Designing an antibody Fv against an HTH asnC-type domain-containing protein

The surface covered by this binder is a patch of helices and neighbouring loops on an HTH asnC-type domain-containing protein from Actinomycetes. It is highly charged: arginines lie among glutamates and aspartates, with a proline and a few aliphatic side chains offering nonpolar contact.

The target sequence is: MVALDETDRAILEELRQDARASMTAIADAVHISRAGAHARIKRLTDTGVITGYTVRTDPVLLGHHASAYVTLAIEQATWQAVSERLRSIPEIEHMALVGGDFDVILLVRANDARDLRRIVLEDIQAIPSIRSTRTTLIFEDYPRN

The starting antibody Fv is: VH: QVQLQESGPGLVKPSETLSLTCTVSGFSVSDYVLHWVRQAPGKGLEWLGVILPNGSAEYNTPFTSRLTISVDTSKNQFSLKLSSVTAADTAVYYCARWDLGSLDHWGQGTLVTVSS VL: EIVLTQSPDFQSVTPKEKVTITCRASQSLEKRLHWYQQKPDQSPKLLIKHISTLESGIPSRFSGSGSGTDFTLTINSLEAEDAATYYCQQTYYSELTFGQGTKLEIK

Here is the predicted structure of the unmutated complex.
């Protein structure tokens, strides 16, 4: 079990705001030494609290002019096989096994609505053990962080 | 073992309808998206169209007025009809199976010659 | 329409050499670029899907790379049986297109 103290949480918040912040800036912001900040970030990374760093992007400027949440109903006990095939579909930005009226929710981004429909019908729906899909178009994104 | 096999007449007269059948084994046409691709002698590959298990089809733009793709789940077959053919339609015709963004299995191909 | 332009159109090669074939797309394809091998008088065979993933049963001497609009198929140590025509294909845009092909022959 990874135990996070108040300083660890402050460092994570600084990195959430600016992942490119210098070690000196992070150390100053949380009131510790540069060596201490470095050691803590290394520990947070080694223990898997920090899993990586990424960039935020604008889907439209990347050429993704159609986006949707796609919900799936799948056959019982097939998630491992289904998830493996879903991971090979590059237009799926995020997927989650969920509770409620359906089993899986996907965030899918495509060039346009025609291409989005093709991915859902030809790639996703065609996966064995998927009983049904439901596509909800995204008119506008409001990402946080 | 997954197999696709094209069949149909090898010779078709100009202005008539080219008709081909793809018979598949090792999987059901009700479970997979299926494509037709052709290749004129000595030339490259040209995508013709696709059919989904539910019978919905889409065609490459130059062929939309002449091409029909259909599926017969009871016979485990899908088919192609291309109307008003000319010598430019002389080609080897392939059926192929779609899986997760690519064509993973192809039939052996059948040559159709359009000639008077 | 998305045009895929391969280079070279033809290459005469010696066994054991490294061979590189390029495919340039008129627009970005993301990861939906695939490579097929077609031996004389045979149907096409899927080699590489999604830029760099080898299809099951394909020898490891084949590899793929690239991003965006520029893609490469590499054969690291050519075997005589690799004499064939190679096609790239995009499946990012709905009307699927192939490159014009690259023919490899053995010297």
């Amino acid at each position: 079990m990874v135990a996070l103290d108040e300083t660890d949480r402050a460092i994570l918040e600084e990195l959430r705001q600016d992942a490119r912040a210098s070690m000196t800036a992070i150390a100053d912001a949380v009131h510790i030494s540069r060596a201490g900040a470095h050691a803590r970030i290394k520990r947070l990374t080694d223990t898997g609290v920090i899993t990586g760093y990424t960039v935020r992007t604008d889907p439209v400027l990347l050429g993704h002019h159609a986006s949707a949440y796609v919900t799936l109903a799948i056959e019982q006990a097939t998630w491992q096989a289904v998830s493996e095939r879903l991971r090979s579909i590059p237009e799926i930005e995020h997927m989650a096994l969920v509770g409620g009226d359906f089993d899986v929710i996907l965030l899918v981004r495509a060039n346009d609505a025609r291409d989005l429909r093709r991915i859902v019908l030809e790639d996703i729906q065609a996966i064995p053990s998927i009983r049904s899909t439901r596509t909800t178009l995204i008119f506008e994104d409001y990402p946080r962080n | 073992q997954v197999q696709l096999q094209e069949s149909g007449p090898g010779l078709v007269k100009p202005s008539e309808t080219l008709s081909l059948t793809c018979t598949v084994s090792g999987f059901s046409v009700s479970d997979y998206v299926l494509h037709w691709v052709r290749q004129a002698p000595g030339k490259g590959l040209e995508w013709l169209g696709v059919i989904l298990p539910n019978g919905s089809a889409e065609y490459n733009t130059p062929f939309t007025s002449r091409l029909t793709i259909s599926v017969d789940t009871s016979k485990n077959q899908f088919s192609l009809k291309l109307s008003s053919v000319t010598a430019a339609d002389t080609a080897v015709y392939y059926c192929a199976r779609w899986d997760l963004g690519s064509l993973d299995h192809w039939g052996q191909g059948t040559l159709v010659t359009v000639s008077s | 329409e998305i045009v895929l332009t391969q280079s070279p159109d033809f290459q005469s090669v010696t066994p054991k050499e490294k061979v590189t074939i390029t495919c340039r797309a008129s627009q970005s394809l993301e990861k939906r670029l695939h490579w097929y091998q077609q031996k004389p008088d045979q149907s096409p065979k899927l080699l590489i899907k999604h830029i760099s993933t080898l299809e099951s049963g394909i020898p490891s001497r084949f590899s793929g790379s690239g991003s965006g609009t520029d893609f490469t198929l590499t054969i690291n140590s050519l075997e005589a049986e690799d004499a064939a025509t190679y096609y790239c294909q995009q499946t990012y845009y709905s009307e699927l297109t192939f490159g014009q092909g690259t023919k490899l022959e053995i010297k």

Numbering is sequential along each chain and follows no antibody scheme. Binder residues carry the label VH or VL, and unlabelled residues belong to the target. Every structure and binding outcome described here is computed rather than measured.

In the starting model, VH V33, VH L52 and VH W98 gather around target E122. VH E58 and VL E95 pair with target R114, and VH D99 pairs with R85. VL R32 meets the acidic E91 and D123, while CDR-L3 runs past N111, D115 and R118. Each mutant is made from, and compared with, the reference, meaning the best design so far.

1. The mutant with VH L52F and VH W98Y shows better predicted binding. In CDR-H2, the leucine lies against target L121 and E122, and the phenylalanine keeps these contacts while reaching R118. In CDR-H3, the tyrosine retains the tryptophan's contact with E122 and hydrogen bond to D123, and also packs against D123. Nearby, VH H35 gains a hydrogen bond to E122 and VH S56 to R117, although VH L100 loses touch with I89. The new rings probably fit this helix better, but neither edit can be credited separately. Both are carried forward in the new reference.

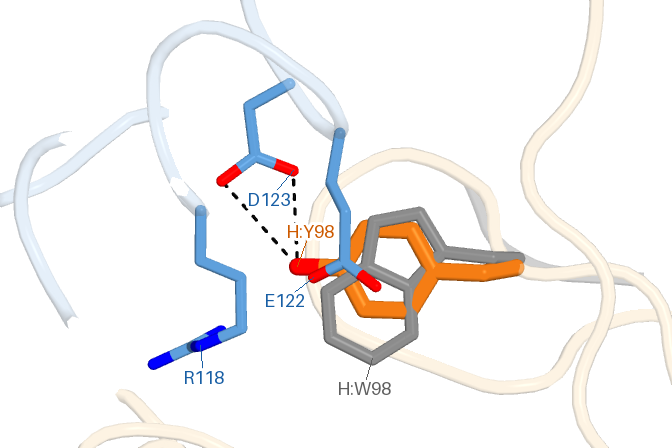
VH W98Y beside target R118, E122 and D123, with the old side chain gray, the new one orange and target residues blue. In every panel, a dashed line is a polar contact in that particular model; the description keeps to bonds found in a majority of the models.

2. The binder bearing VH D31Y and VL R32V is predicted to fall far short of the reference. VH D31 in CDR-H1 only grazes target A126, whereas VL R32 in CDR-L1 rests on P90 and E91 and forms salt bridges with E91 and D123. The mutant cannot be placed reliably on the target, so its contacts are unknown. Valine is short and uncharged, which makes the loss of the arginine the likelier cause. The reference stays.

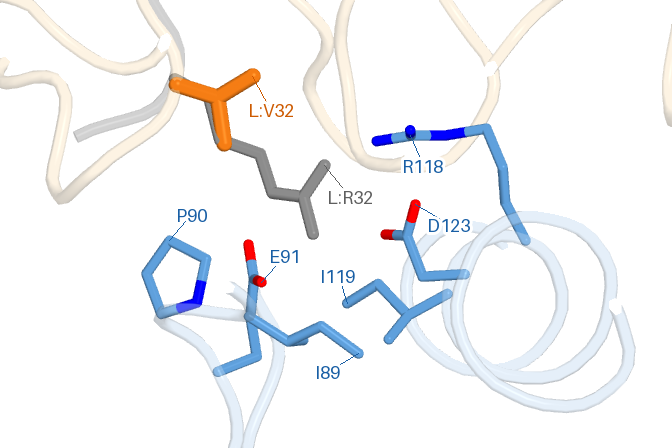
VL R32V, overlaid on the reference pose, with target I89, P90, E91, R118, I119 and D123.

3. In the model, VH D99F and VL Y92G render the binder far less sticky toward the target. In the reference, VH D99 of CDR-H3 forms a salt bridge with target R85, while VL Y92 of CDR-L3 leans on N111 and hydrogen-bonds to R118 through its backbone. No trustworthy complex emerges for the mutant. Phenylalanine cannot supply the negative charge, and glycine removes a ring and may loosen the loop, so either edit could be responsible. Neither is kept.

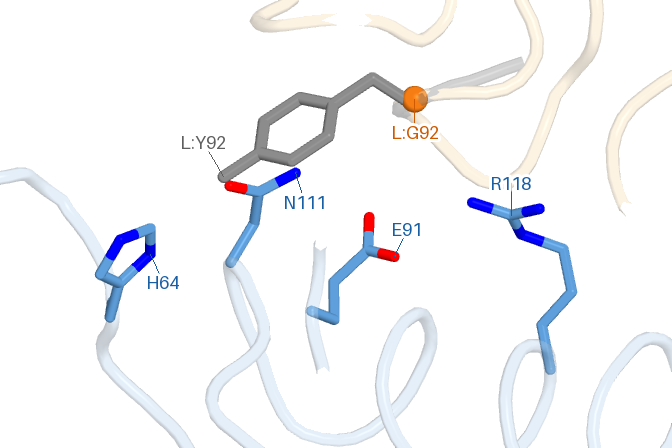
VL Y92G with target H64, E91, N111 and R118.

4. According to the prediction, VH D99F and VH L100F make the binder much worse at holding the target. These CDR-H3 neighbours both meet target R85 in the reference, the aspartate by charge and the leucine by packing. Where the mutant sits is uncertain. Aromatic rings can stack against arginine, but here they apparently do not make up for what is removed. Both edits are dropped.

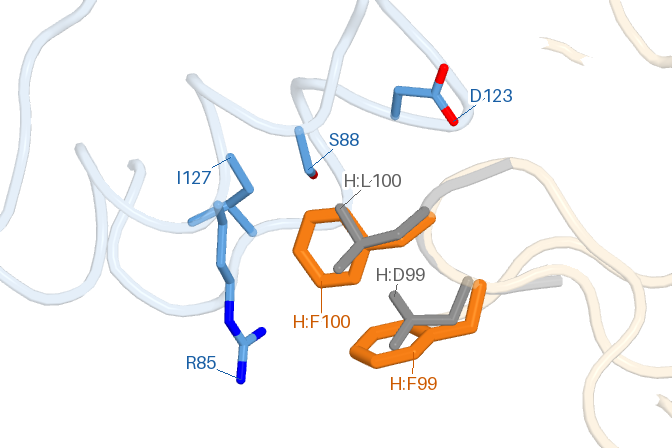
VH D99F and VH L100F with target R85, S88, D123 and I127.

5. For the mutant with VH L100F and VL Y92G, the computed strength of binding shrinks sharply. The edits replace the side chains that rest on target R85 and N111, respectively, and the model settles on no dependable arrangement. VH D99 is intact this time, so keeping that acid is not sufficient. The surrounding packing or loop shape probably matters too, although neither edit is tested alone. The reference is unchanged.

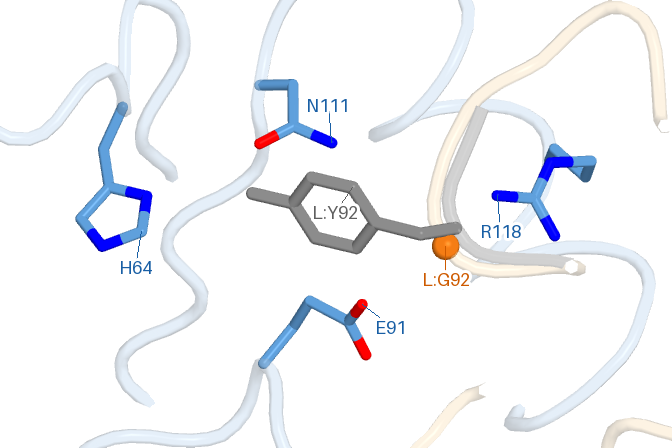
VL Y92G near target H64, E91, N111 and R118.

6. The mutant with VH Y98W and VH D99L shows far poorer predicted binding. It gives up the tyrosine lying against target E122 and D123 and the acid paired with R85, and its own contacts cannot be assigned. Tryptophan at VH 98 is compatible with a modelled interface in the starting design, so suspicion falls mainly on VH D99L. Leucine roughly resembles aspartate in shape but offers arginine no countercharge. The pair is set aside.

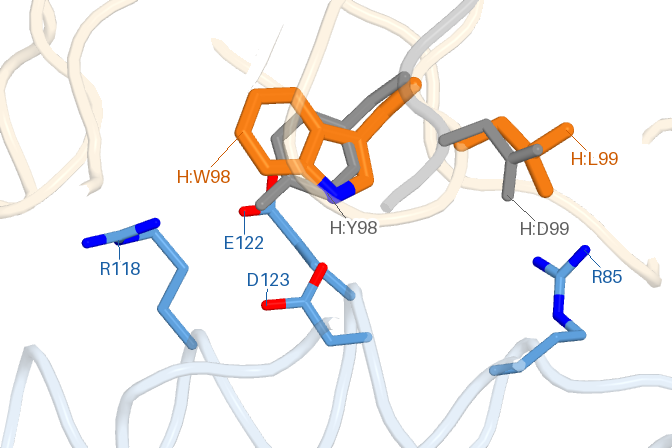
VH Y98W and VH D99L, overlaid on the reference pose, with target R85, R118, E122 and D123.

7. The binder bearing VL E95D is predicted to outperform the reference. This CDR-L3 residue forms a salt bridge with target R114 both before and after it is shortened by a methylene group. VH Y59 gains a backbone hydrogen bond to R114, and VL R32 is no longer close to the like charge of R118. Against this, backbone hydrogen bonds are lost between VH G101 and D123 and between VL Y92 and R118. The shorter acid may hold R114 in a more favorable position, although the mixed changes leave the mechanism open. This mutant becomes the reference.

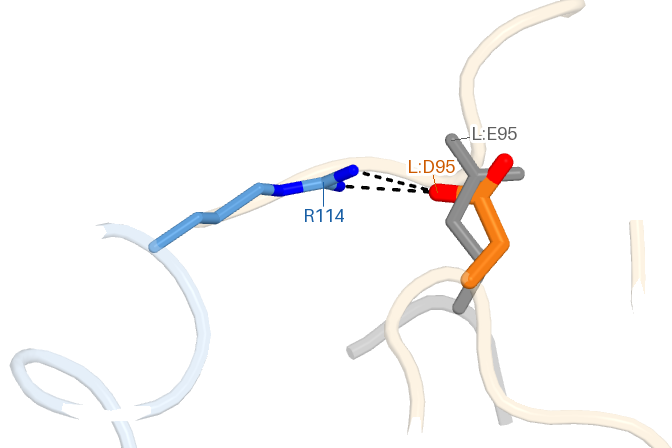
VL E95D beside target R114.

8. As modelled, VH G101A and VL Y93W leave the binder much less sticky toward the target. Beforehand, VH G101 in CDR-H3 hardly reaches target D123, and VL Y93 in CDR-L3 sits against N111. Afterwards, the binder has no reliable placement. The bulkier tryptophan may fit poorly beside N111, but the contacts do not establish which edit does the harm. Neither goes forward.

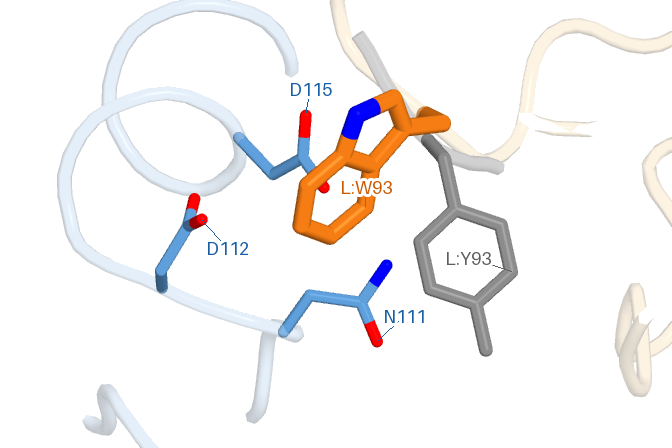
VL Y93W with target N111, D112 and D115.

9. The prediction is that VH S56Y and VL T91Y make the binder far worse at holding the target. In the reference, VH S56 in CDR-H2 hydrogen-bonds to target R117, and VL T91 in CDR-L3 makes a backbone hydrogen bond to R118. The mutant complex is too uncertain to inspect. A large ring in place of either small side chain could push its loop away from the arginine, since even a backbone bond needs room for the attached side chain. The reference stands.

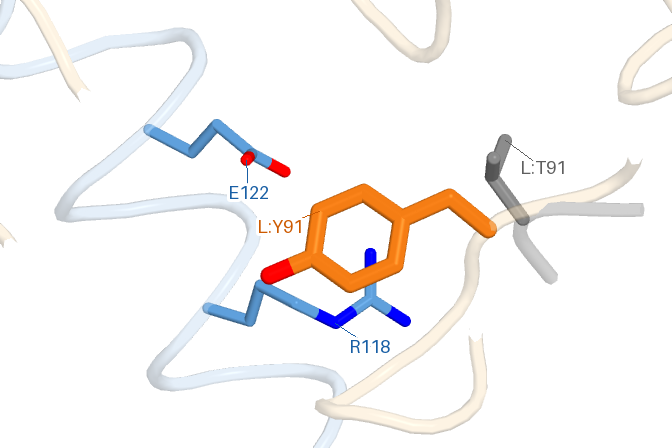
VL T91Y, overlaid on the reference pose, with target R118 and E122.

10. With VH E58R and VH Y98F, the expected strength of binding drops steeply. VH E58 in CDR-H2 forms salt bridges with target R114 and R117, and VH Y98 hydrogen-bonds to D123. No credible bound structure is obtained after the edits. Arginine would bring positive charge to an already positive spot, while phenylalanine lacks the tyrosine's hydroxyl. Both are plausible costs, and both edits are discarded.

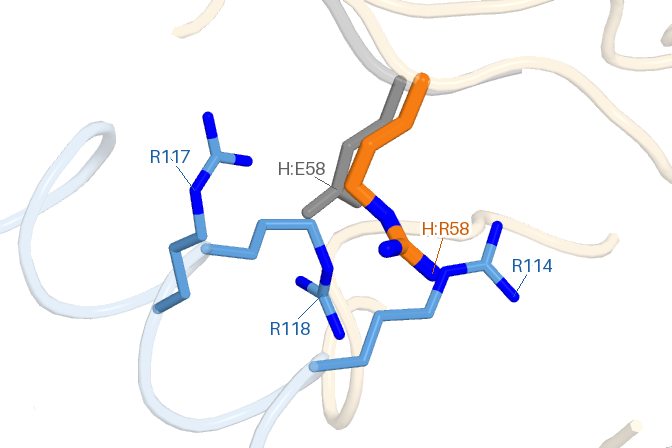
VH E58R, overlaid on the reference pose, with target R114, R117 and R118.

11. The mutant with VL Y92F and VL Y93M shows much weaker predicted binding. Both replacements still touch target N111, as the tyrosines do. VL F92 loses the hydrogen bond that VL Y92 makes to H64 in the current reference, but gains a backbone hydrogen bond to N111, and VH F52 now reaches R117. Losing the hydroxyls or the ring at VL 93 may matter, yet these modest contact changes do not explain so large a drop. Both tyrosines stay.

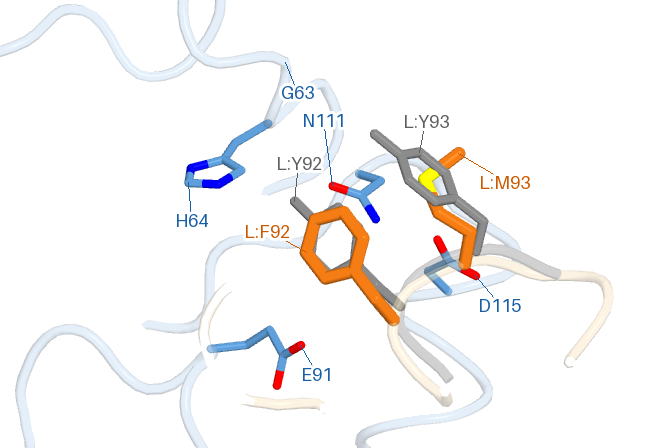
VL Y92F and VL Y93M with target G63, H64, E91, N111 and D115.

12. The binder bearing VH D99W and VL T91D is predicted to underperform the reference by a wide margin. The original residues provide the salt bridge to target R85 and a backbone hydrogen bond to R118, and the new ones cannot be located with confidence. An acid near R118 might seem attractive, but it could also face repulsion from nearby E122. Every replacement of VH D99 so far accompanies a large loss, which suggests that its charge matters, though a second edit is always present. Neither change is retained.

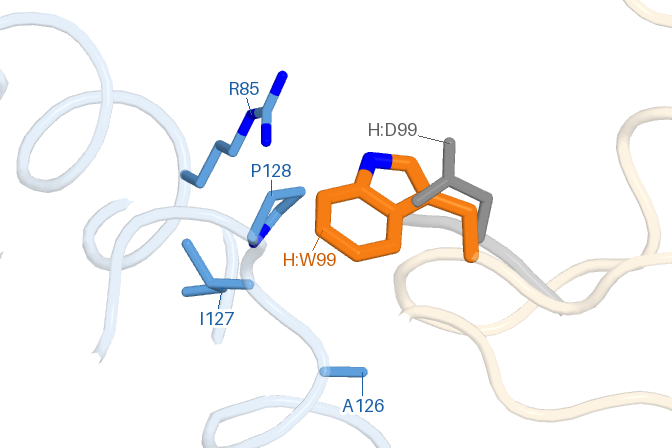
VH D99W with target R85, A126, I127 and P128.

13. In the computed complex, VH E58D and VH G101M render the binder stickier toward the target. VH D58 gives up the glutamate's salt bridge to target R117 but keeps the bridge to R114 and now packs against that arginine. Where the glycine merely brushes D123, VH M101 lies on S88 and P90. VH F52 gains contact with R117, VH Y98 adds a hydrogen bond to E122, and VL E30 replaces VL K31 against P90. Flexible, nonpolar methionine plausibly suits the proline ring, though the gain cannot be apportioned between the edits. Both enter the reference.

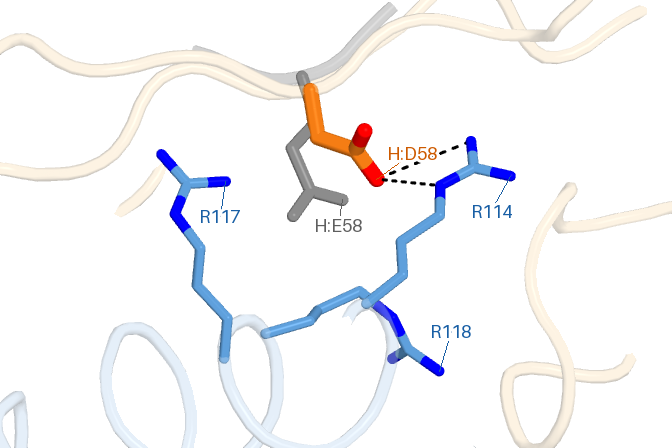
VH E58D with target R114, R117 and R118.

14. According to the prediction, VH L34W makes the binder about as good at holding the target as before. Neither leucine nor tryptophan at this CDR-H1 position keeps up any contact with the target. The side chain probably points into the VH domain, unlike its neighbours VH V33 and VH H35, which face E122. The edit is not carried forward.

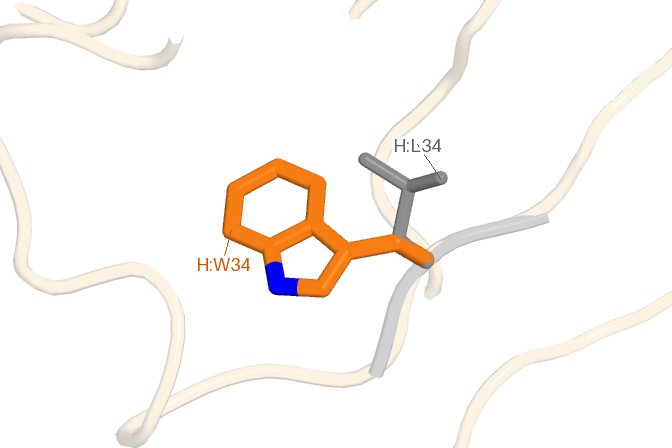
VH L34W, with no target residue close enough to be drawn.

The best design overall is mutant 13, which carries VH L52F, VH E58D, VH W98Y, VH G101M and VL E95D. It is predicted to bind far better than the starting design, and its interface is modelled with moderate confidence.

Its sequence is: VH: QVQLQESGPGLVKPSETLSLTCTVSGFSVSDYVLHWVRQAPGKGLEWLGVIFPNGSADYNTPFTSRLTISVDTSKNQFSLKLSSVTAADTAVYYCARYDLMSLDHWGQGTLVTVSS VL: EIVLTQSPDFQSVTPKEKVTITCRASQSLEKRLHWYQQKPDQSPKLLIKHISTLESGIPSRFSGSGSGTDFTLTINSLEAEDAATYYCQQTYYSDLTFGQGTKLEIK

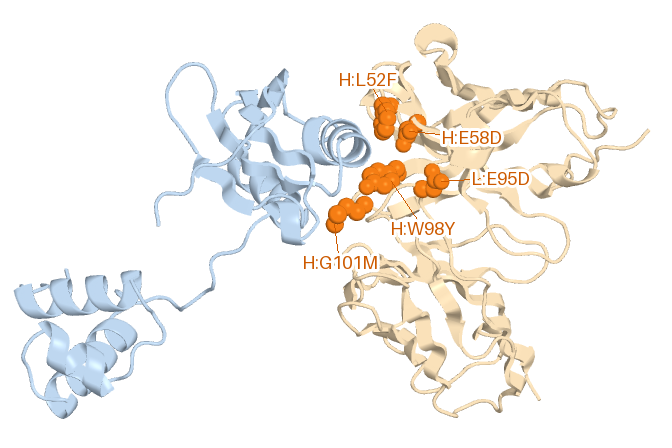
The whole final complex, with the target pale blue, the binder pale orange and the side chains that differ from the start as orange spheres.

The predictions favor a binder that matches this target's charges locally. Short acids at VH 58 and VL 95 suit target R114, aspartate at VH 99 suits R85, and arginine at VL 32 suits E91 and D123. Along the helix from R117 to D123, they favor phenylalanine at VH 52 together with tyrosine at VH 98, supported by hydrogen bonds from VH H35 and VH S56. Leucine at VH 100 and methionine at VH 101 supply packing from R85 to P90. In CDR-L3, the preferred design keeps tyrosines at VL 92 and VL 93 against N111, with the small polar VL T91 and VL S94 beside R118.

The predictions argue against exchanging paired charges for hydrophobic side chains, putting a positive charge opposite R114 and R117, placing large rings at VH 56 and VL 91, and replacing the CDR-L3 tyrosines. Each of these warnings comes from mutants with two edits, so it is firmer for the combinations tested than for any single position.